# Designing a minibinder for the Paeniclostridium sordellii SCP domain-containing protein

Target, the SCP domain-containing protein: MSGLSQETFNALNAFRQANGVAPLAYSSSEQSRANAQAEYNARTKTFGHDFDQISLGSGVADAQAYINQWANSEGHKNSMLDEMNTRGAVSVYKDSEGNYFVVASFGYDW

Starting binder: PSRKLQRIISKFMEKFKKNKEVRAQAGKILDVFEDAEENYNEKTQKAFVEVLREVIGDDPDLVVSKEDLDDEEEARKMAKFLKKQVKKALK

Here is the predicted structure of the unmutated complex.
């Protein structure tokens, strides 16, 4: 897990806690999902995601900026604050052109 | 934990939250989950699968089959979980 990926996961959990939602437990399986999607997005220059994920693209290395960008979208904000999710991880992938591809991946148990 | 069951749960809850007509059927949906949780058999399994299919709708990438819910222990846990999440979404 890169430093920026860890910083973004921590910022995501800070955002949840600031809104009265329990922090996500780190999940290595969600990290694998997030890594795969971020690498795919970087390779294909897309911003898609698989189930229980959110994604974005950015020109800056700034974890709080990523959280703020998601928070400005109602759908992404709802995903970040969904109490059903109990586990997660974030992947930040920098391509050779200096573009960042960010994916947050979520899980839960039943 | 099955990734397919997670996709099913997540897609069901997405549709339930977005679709007013589905939410209007919440009483019937909750009864199906309660029956599956309380008495898991071929009849309650079939009803459970049918509710999942109806709410999720046609999705070529996510086809719910009876076999997805063959493990009684897992299916009853799933029914209990969905019942809880549906009740929460109605508040």
């Amino acid at each position: 897990m890169s430093g920026l990926s860890q910083e973004t996961f921590n910022a995501l959990n800070a955002f949840r806690q600031a809104n009265g939602v329990a922090p996500l437990a780190y999940s290595s399986s969600e990290q694998s999902r997030a890594n795969a999607q971020a690498e795919y997005n970087a390779r294909t220059k897309t911003f898609g995601h698989d189930f229980d994920q959110i994604s974005l693209g950015s020109g800056v290395a700034d974890a709080q900026a990523y959280i703020n960008q998601w928070a400005n979208s109602e759908g992404h904000k709802n995903s970040m604050l969904d109490e059903m999710n109990t586990r997660g991880a974030v992947s930040v992938y920098k391509d050779s052109e200096g573009n960042y591809f960010v994916v947050a991946s979520f899980g839960y148990d039943w | 934990p099955s990734r397919k069951l997670q996709r099913i749960i997540s897609k069901f809850m997405e549709k339930f939250k977005k679709n007013k007509e589905v939410r209007a059927q919440a009483g019937k949906i909750l009864d199906v989950f309660e029956d599956a949780e309380e008495n898991y058999n071929e009849k309650t399994q079939k009803a459970f699968v049918e509710v999942l299919r109806e709410v999720i709708g046609d999705d070529p990438d996510l086809v719910v089959s009876k076999e997805d819910l063959d493990d009684e222990e897992e299916a009853r846990k799933m029914a209990k979980f969905l019942k809880k999440q549906v009740k929460k979404a109605l508040k």

All structures and binding outcomes here are computed, and none has been tested by experiment.

## Round 1: K88L

K88, on the binder's helix 5, forms a salt bridge with target E83. If K88L were made, binding would probably stay about the same. Leucine makes no lasting contact with the target, which suggests the bridge contributes little. K88 stays.

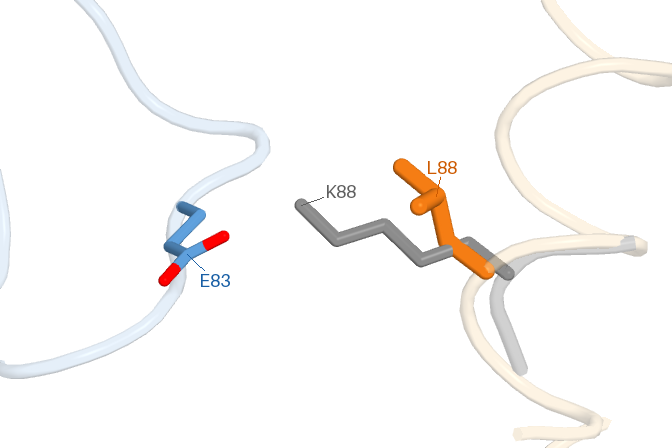
K88L beside target E83, with the old side chain gray, the new one orange and target residues blue. These views use one predicted model apiece and draw its polar contacts as dashes; the description keeps to bonds found in a majority of the models.

## Round 2: K77Y

Binder K77, also on helix 5, lies against target W110. K77Y is predicted to weaken the interaction greatly. Tyrosine still meets W110 and binder M78 joins it, but binder Q6 and E74 lose their contacts there, including E74's hydrogen bond. The ring may disturb how its neighbors fit around the tryptophan.

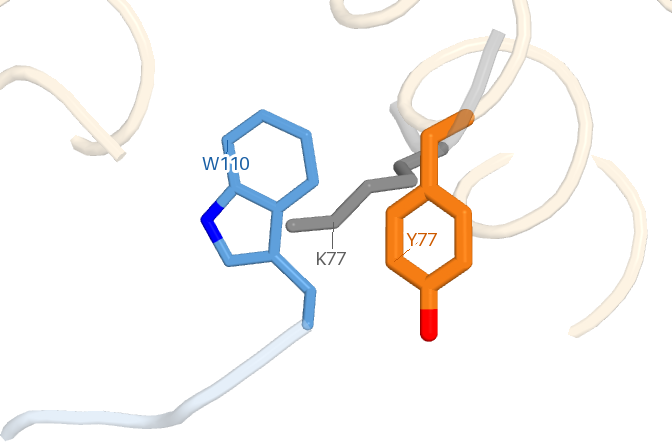
K77Y with target W110.

## Round 3: Q85F

Q85, on binder helix 5, rests against target M84. The Q85F variant shows much poorer predicted binding. Phenylalanine often suits a methionine partner, but this complex cannot be modelled reliably, so no contacts are available to explain the loss.

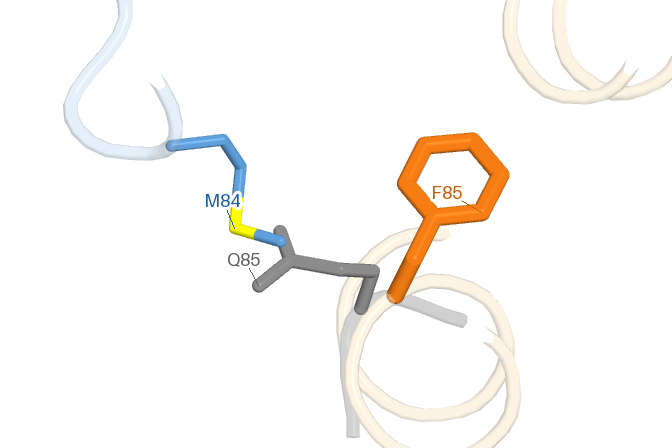
Q85F with target M84.

## Round 4: K77M

Methionine replaces the binder lysine that lies against target W110. Carrying K77M, the modelled complex appears far less stable than the best design so far. M77 only grazes W110. As with tyrosine, binder M78 gains contact while Q6's contact and E74's hydrogen bond to W110 disappear. Lysine may support that arrangement better than either uncharged replacement.

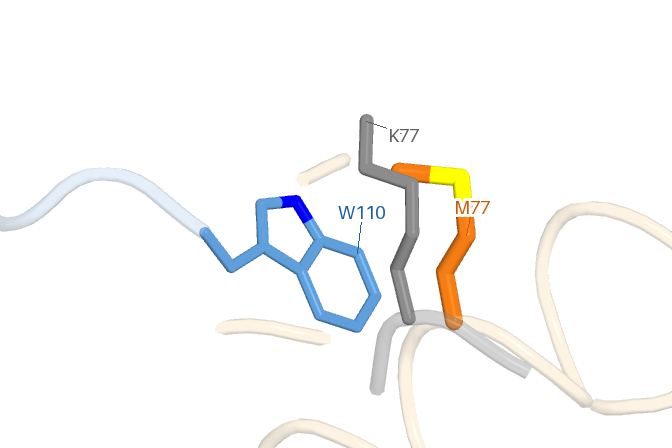
K77M with target W110.

## Round 5: R7H

R7, on binder helix 1, leans on target F51. The R7H variant, set against the best design so far, is a stronger predicted binder and is carried forward. Histidine keeps the same partner, and its compact ring may fit against phenylalanine better than a long, flexible arginine does.

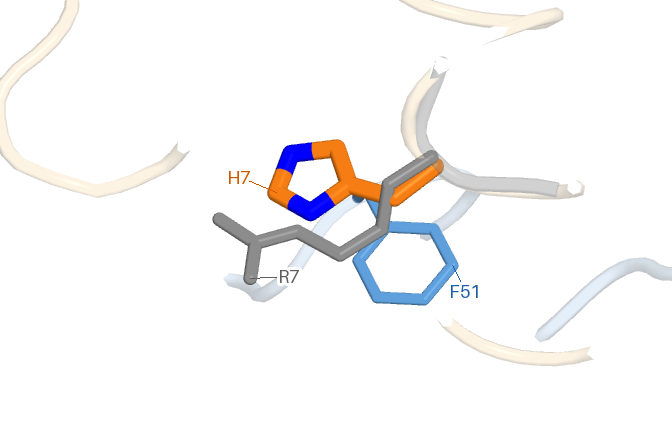
R7H with target F51.

## Round 6: K88P

Proline replaces binder K88, the salt-bridge partner of target E83. With K88P, binding would probably be compromised. P88 is out of steady reach of the target, and binder E74 loses its hydrogen bond to target W110. Since leucine gives up the bridge at no evident cost, the likelier cause is proline distorting helix 5.

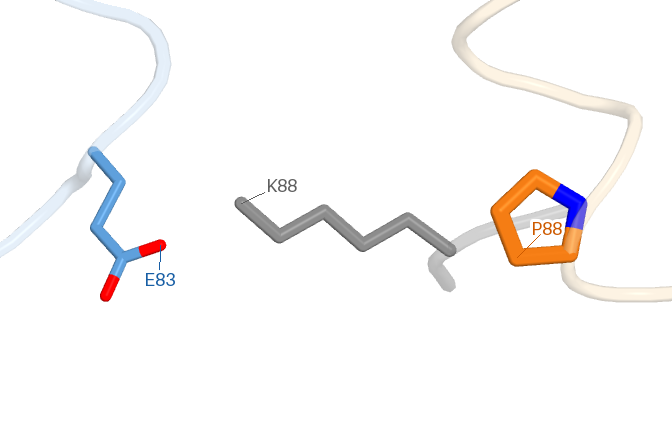
K88P with target E83.

## Round 7: I9T

I9, on binder helix 1, touches target Y108 and W110. The thing to know about I9T is that it strengthens the predicted interaction, so it joins R7H. Threonine keeps both aromatic partners. Binder M78 gains contact with W110 as Q6 loses it, and binder R3 loses a hydrogen bond to target S29. A smaller side chain may let the helices settle differently around W110.

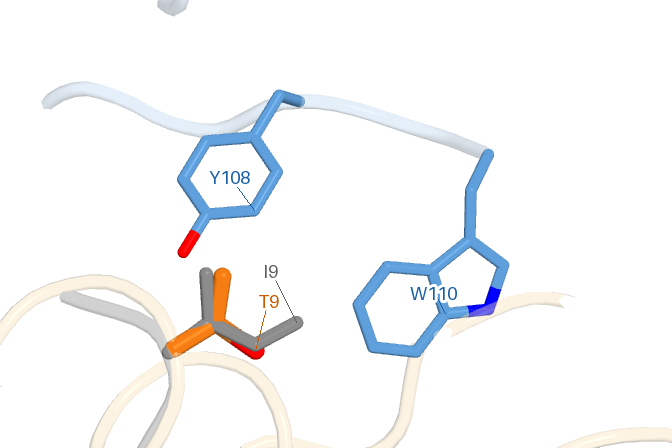
I9T with target Y108 and W110.

## Round 8: T9V

The binder's new T9 sits against target Y108 and W110. The T9V variant shows poorer predicted binding, so threonine stays. Valine touches the same rings, and binder E74 adds contact with W110, so the contacts do not explain the drop. Valine and threonine are similar in size, which hints that the hydroxyl helps in this setting.

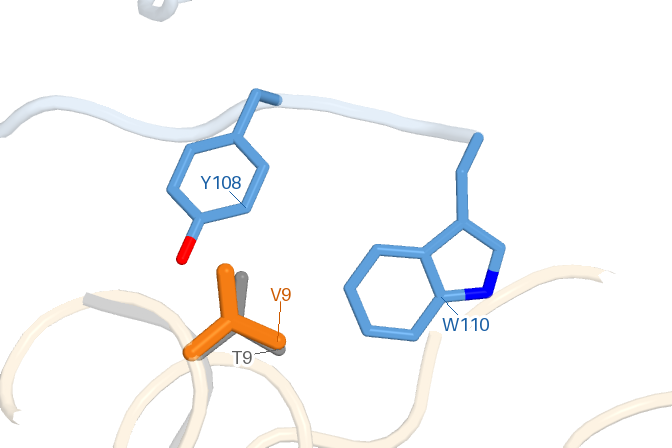
T9V with target Y108 and W110.

## Round 9: R3Y

R3, on binder helix 1, forms a salt bridge with target E30 and touches target F51 and the like-charged R33. Carrying R3Y, the modelled complex appears about as stable as the best design so far. Tyrosine keeps the R33 and F51 contacts and hydrogen-bonds to target D50. That bond and the relief of repulsion may offset the lost bridge. R3 stays.

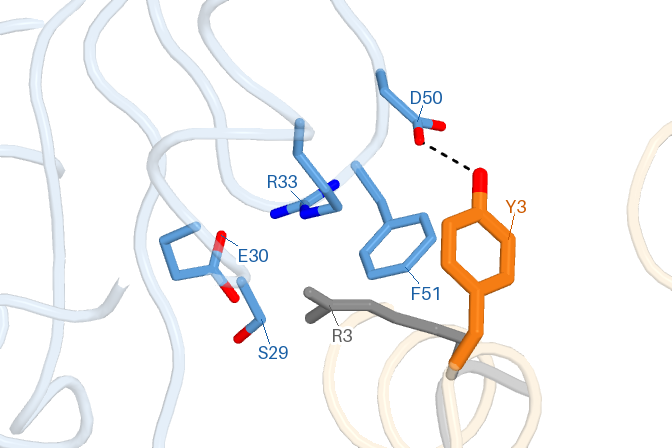
R3Y with target S29, E30, R33, D50 and F51.

## Round 10: L5Y, E74A and K88R

Binder L5 on helix 1 touches target W110, E74 on helix 5 hydrogen-bonds to it, and K88 now only brushes target E83. This variant, set against the best design so far, is a much weaker predicted binder.

Y5 still meets W110, A74 loses contact, and R88 skims target E83 and M84. Binder P1 and T9 gain interactions with target Y108, but S10 loses a hydrogen bond to it, M13 leaves M84 and K77 leaves W110. Disruption around W110 is plausible, though no single replacement can be blamed.

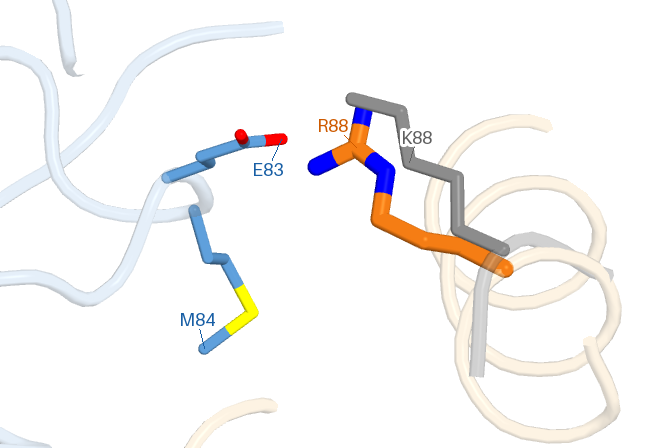
K88R with target E83 and M84.

## Round 11: K46E

K46, on binder helix 3, makes no lasting contact with the target. If K46E were made, binding would probably be essentially untouched. Glutamate also stays clear, which likely explains why the charge reversal matters little, although binder R3 regains its hydrogen bond to target S29. K46 stays.

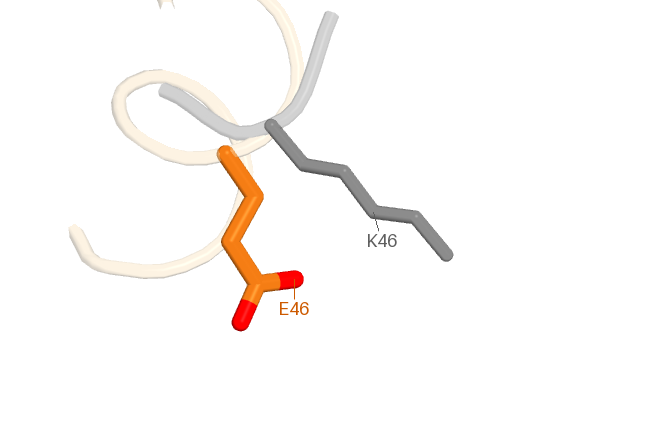
K46E, with no target residue near enough to draw.

## Round 12: L5F

Binder L5 rests against target W110. L5F is predicted to weaken the interaction sharply. Phenylalanine still touches W110, so the contacts alone give no cause. A rigid ring may fit poorly here, which would also agree with the variant containing L5Y.

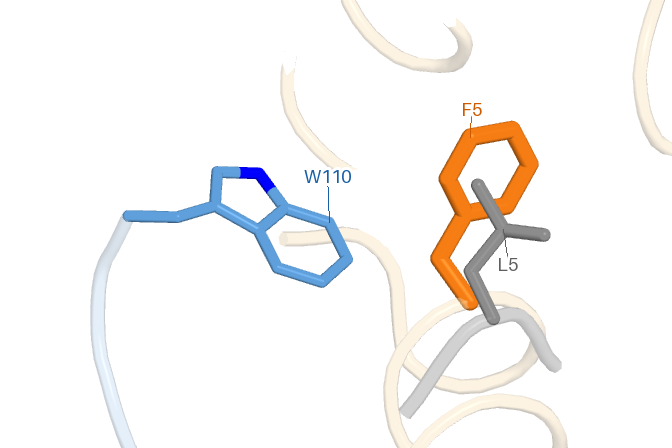
L5F with target W110.

## Round 13: S10Q

S10, on binder helix 1, hydrogen-bonds to target D52 and Y108, with a backbone hydrogen bond to Y108 as well. The S10Q variant shows far poorer predicted binding. Glutamine merely touches D52, and those bonds are gone. Binder Q6 also loses its contact with target F51 and its hydrogen bonds to D52 and the target F106 backbone. The longer side chain probably pushes helix 1 out of its close fit.

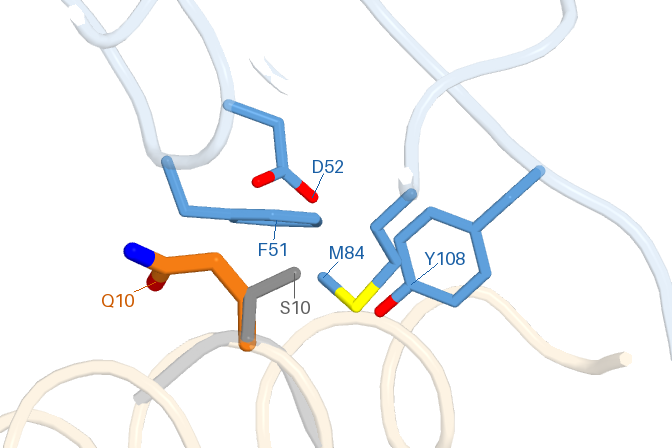
S10Q with target F51, D52, M84 and Y108.

## Round 14: E74Y, K77E and F81P

On binder helix 5, E74 hydrogen-bonds to target W110, K77 lies against it, and F81 touches target M84, Y108 and W110. Carrying these replacements, the modelled complex appears far less stable than the best design so far. Its arrangement is too uncertain to read contacts from. Proline removes a well-placed ring and may bend the helix, but its effect cannot be separated from the others.

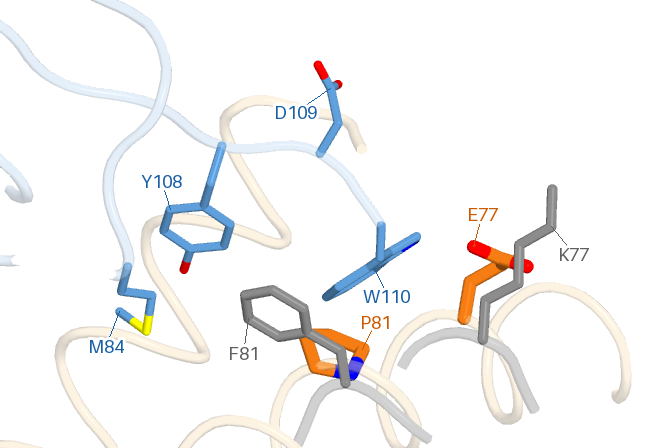
F81P and K77E laid onto the earlier design's pose, with target M84, Y108, D109 and W110.

## Round 15: P1D

P1, in the binder's N-terminal loop, touches target W110. The P1D variant, set against the best design so far, is a much weaker predicted binder. Aspartate has no steady partner, though binder E74 gains contact with W110. Proline's nonpolar ring probably suits tryptophan better, and target D109 next door may repel a negative charge.

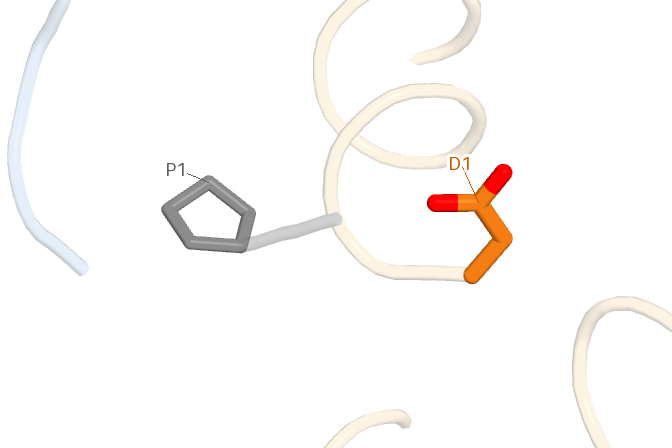
P1D, with the old binder laid onto the new pose and no target residue near enough to draw.

## Round 16: H7Y

Binder H7 leans on target F51. With H7Y, binding would probably be compromised. Tyrosine keeps that contact, so the cause is not obvious. Histidine outperforms both arginine and tyrosine, suggesting that compactness matters more than simply offering a ring.

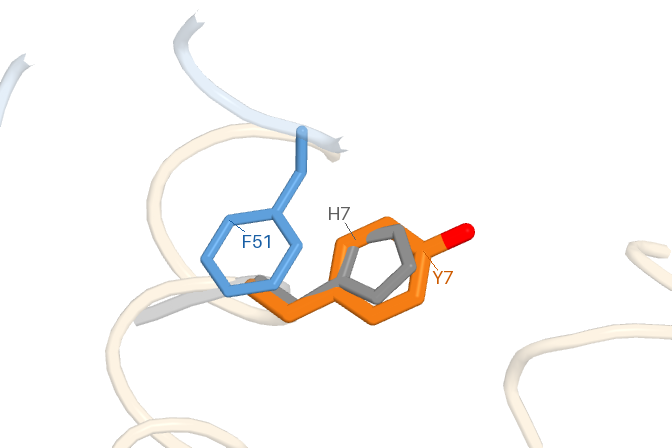
H7Y with target F51.

## Round 17: L5M

Methionine replaces binder L5 beside target W110. The thing to know about L5M is that it leaves the predicted interaction about the same. M5 keeps the contact, and binder R3 regains its hydrogen bond to target S29. A flexible nonpolar chain seems to fit where rings do not. L5 stays.

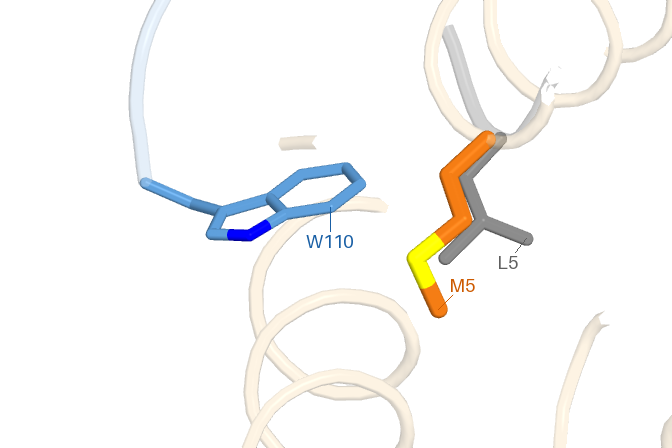
L5M with target W110.

## Round 18: Q6I, T9V and K43E

Binder Q6 on helix 1 touches target F51 and Y108, hydrogen-bonds to D52 and the F106 backbone, and has a backbone hydrogen bond to Y108. Binder T9 meets Y108 and W110, while K43 on helix 3 sits clear of the target. This variant shows better predicted binding, and all three replacements are kept.

I6 gives up the D52 and F106 bonds, keeps the other interactions and reaches W110. V9 retains threonine's partners, and E43 stays clear. Binder R3 leaves target R33 to form salt bridges with target D50 and D52, and P1 gains target D109. Binder S10 loses its D52 bond and K77 its W110 contact.

Isoleucine plausibly suits this aromatic patch, but no variant isolates it. T9V alone was unfavorable, so its companions either outweigh that cost or change what fits at position 9.

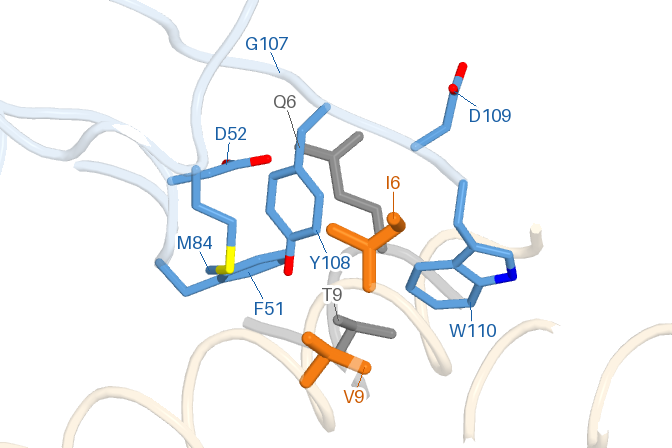
Q6I and T9V with target F51, D52, M84, G107, Y108, D109 and W110.

## The best design

The round 18 design is the best overall, with a confidently modelled interface and far better predicted binding than the start. It differs from the starting binder by Q6I, R7H, I9V and K43E.

Final sequence: PSRKLIHIVSKFMEKFKKNKEVRAQAGKILDVFEDAEENYNEETQKAFVEVLREVIGDDPDLVVSKEDLDDEEEARKMAKFLKKQVKKALK

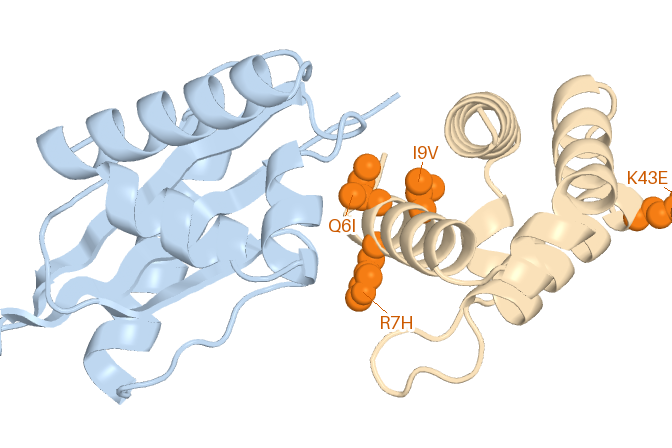
The final complex, with the target pale blue, the binder pale orange and side chains that differ from the start as orange spheres.

## What this target wants

The predictions favor binder helices 1 and 5 fitting closely around target F51, M84, Y108 and W110. Near the N-terminus and along helix 1, they favor proline at 1, leucine or methionine at 5, compact histidine at 7, and small serine at 10 to hydrogen-bond with Y108. Position 9 does best with threonine alongside Q6, while valine succeeds in combination with I6 and E43. Arginine or tyrosine serves at binder position 3, near target D50.

On helix 5, the predictions favor keeping K77 and Q85. E74, bonded to W110, and F81, spanning M84, Y108 and W110, look important but change only in combined variants. The salt bridge from binder K88 appears dispensable.

The models argue against large rings at binder positions 5, 7, 77 and 85, methionine at 77, glutamine at 10, aspartate at 1 and proline within helix 5.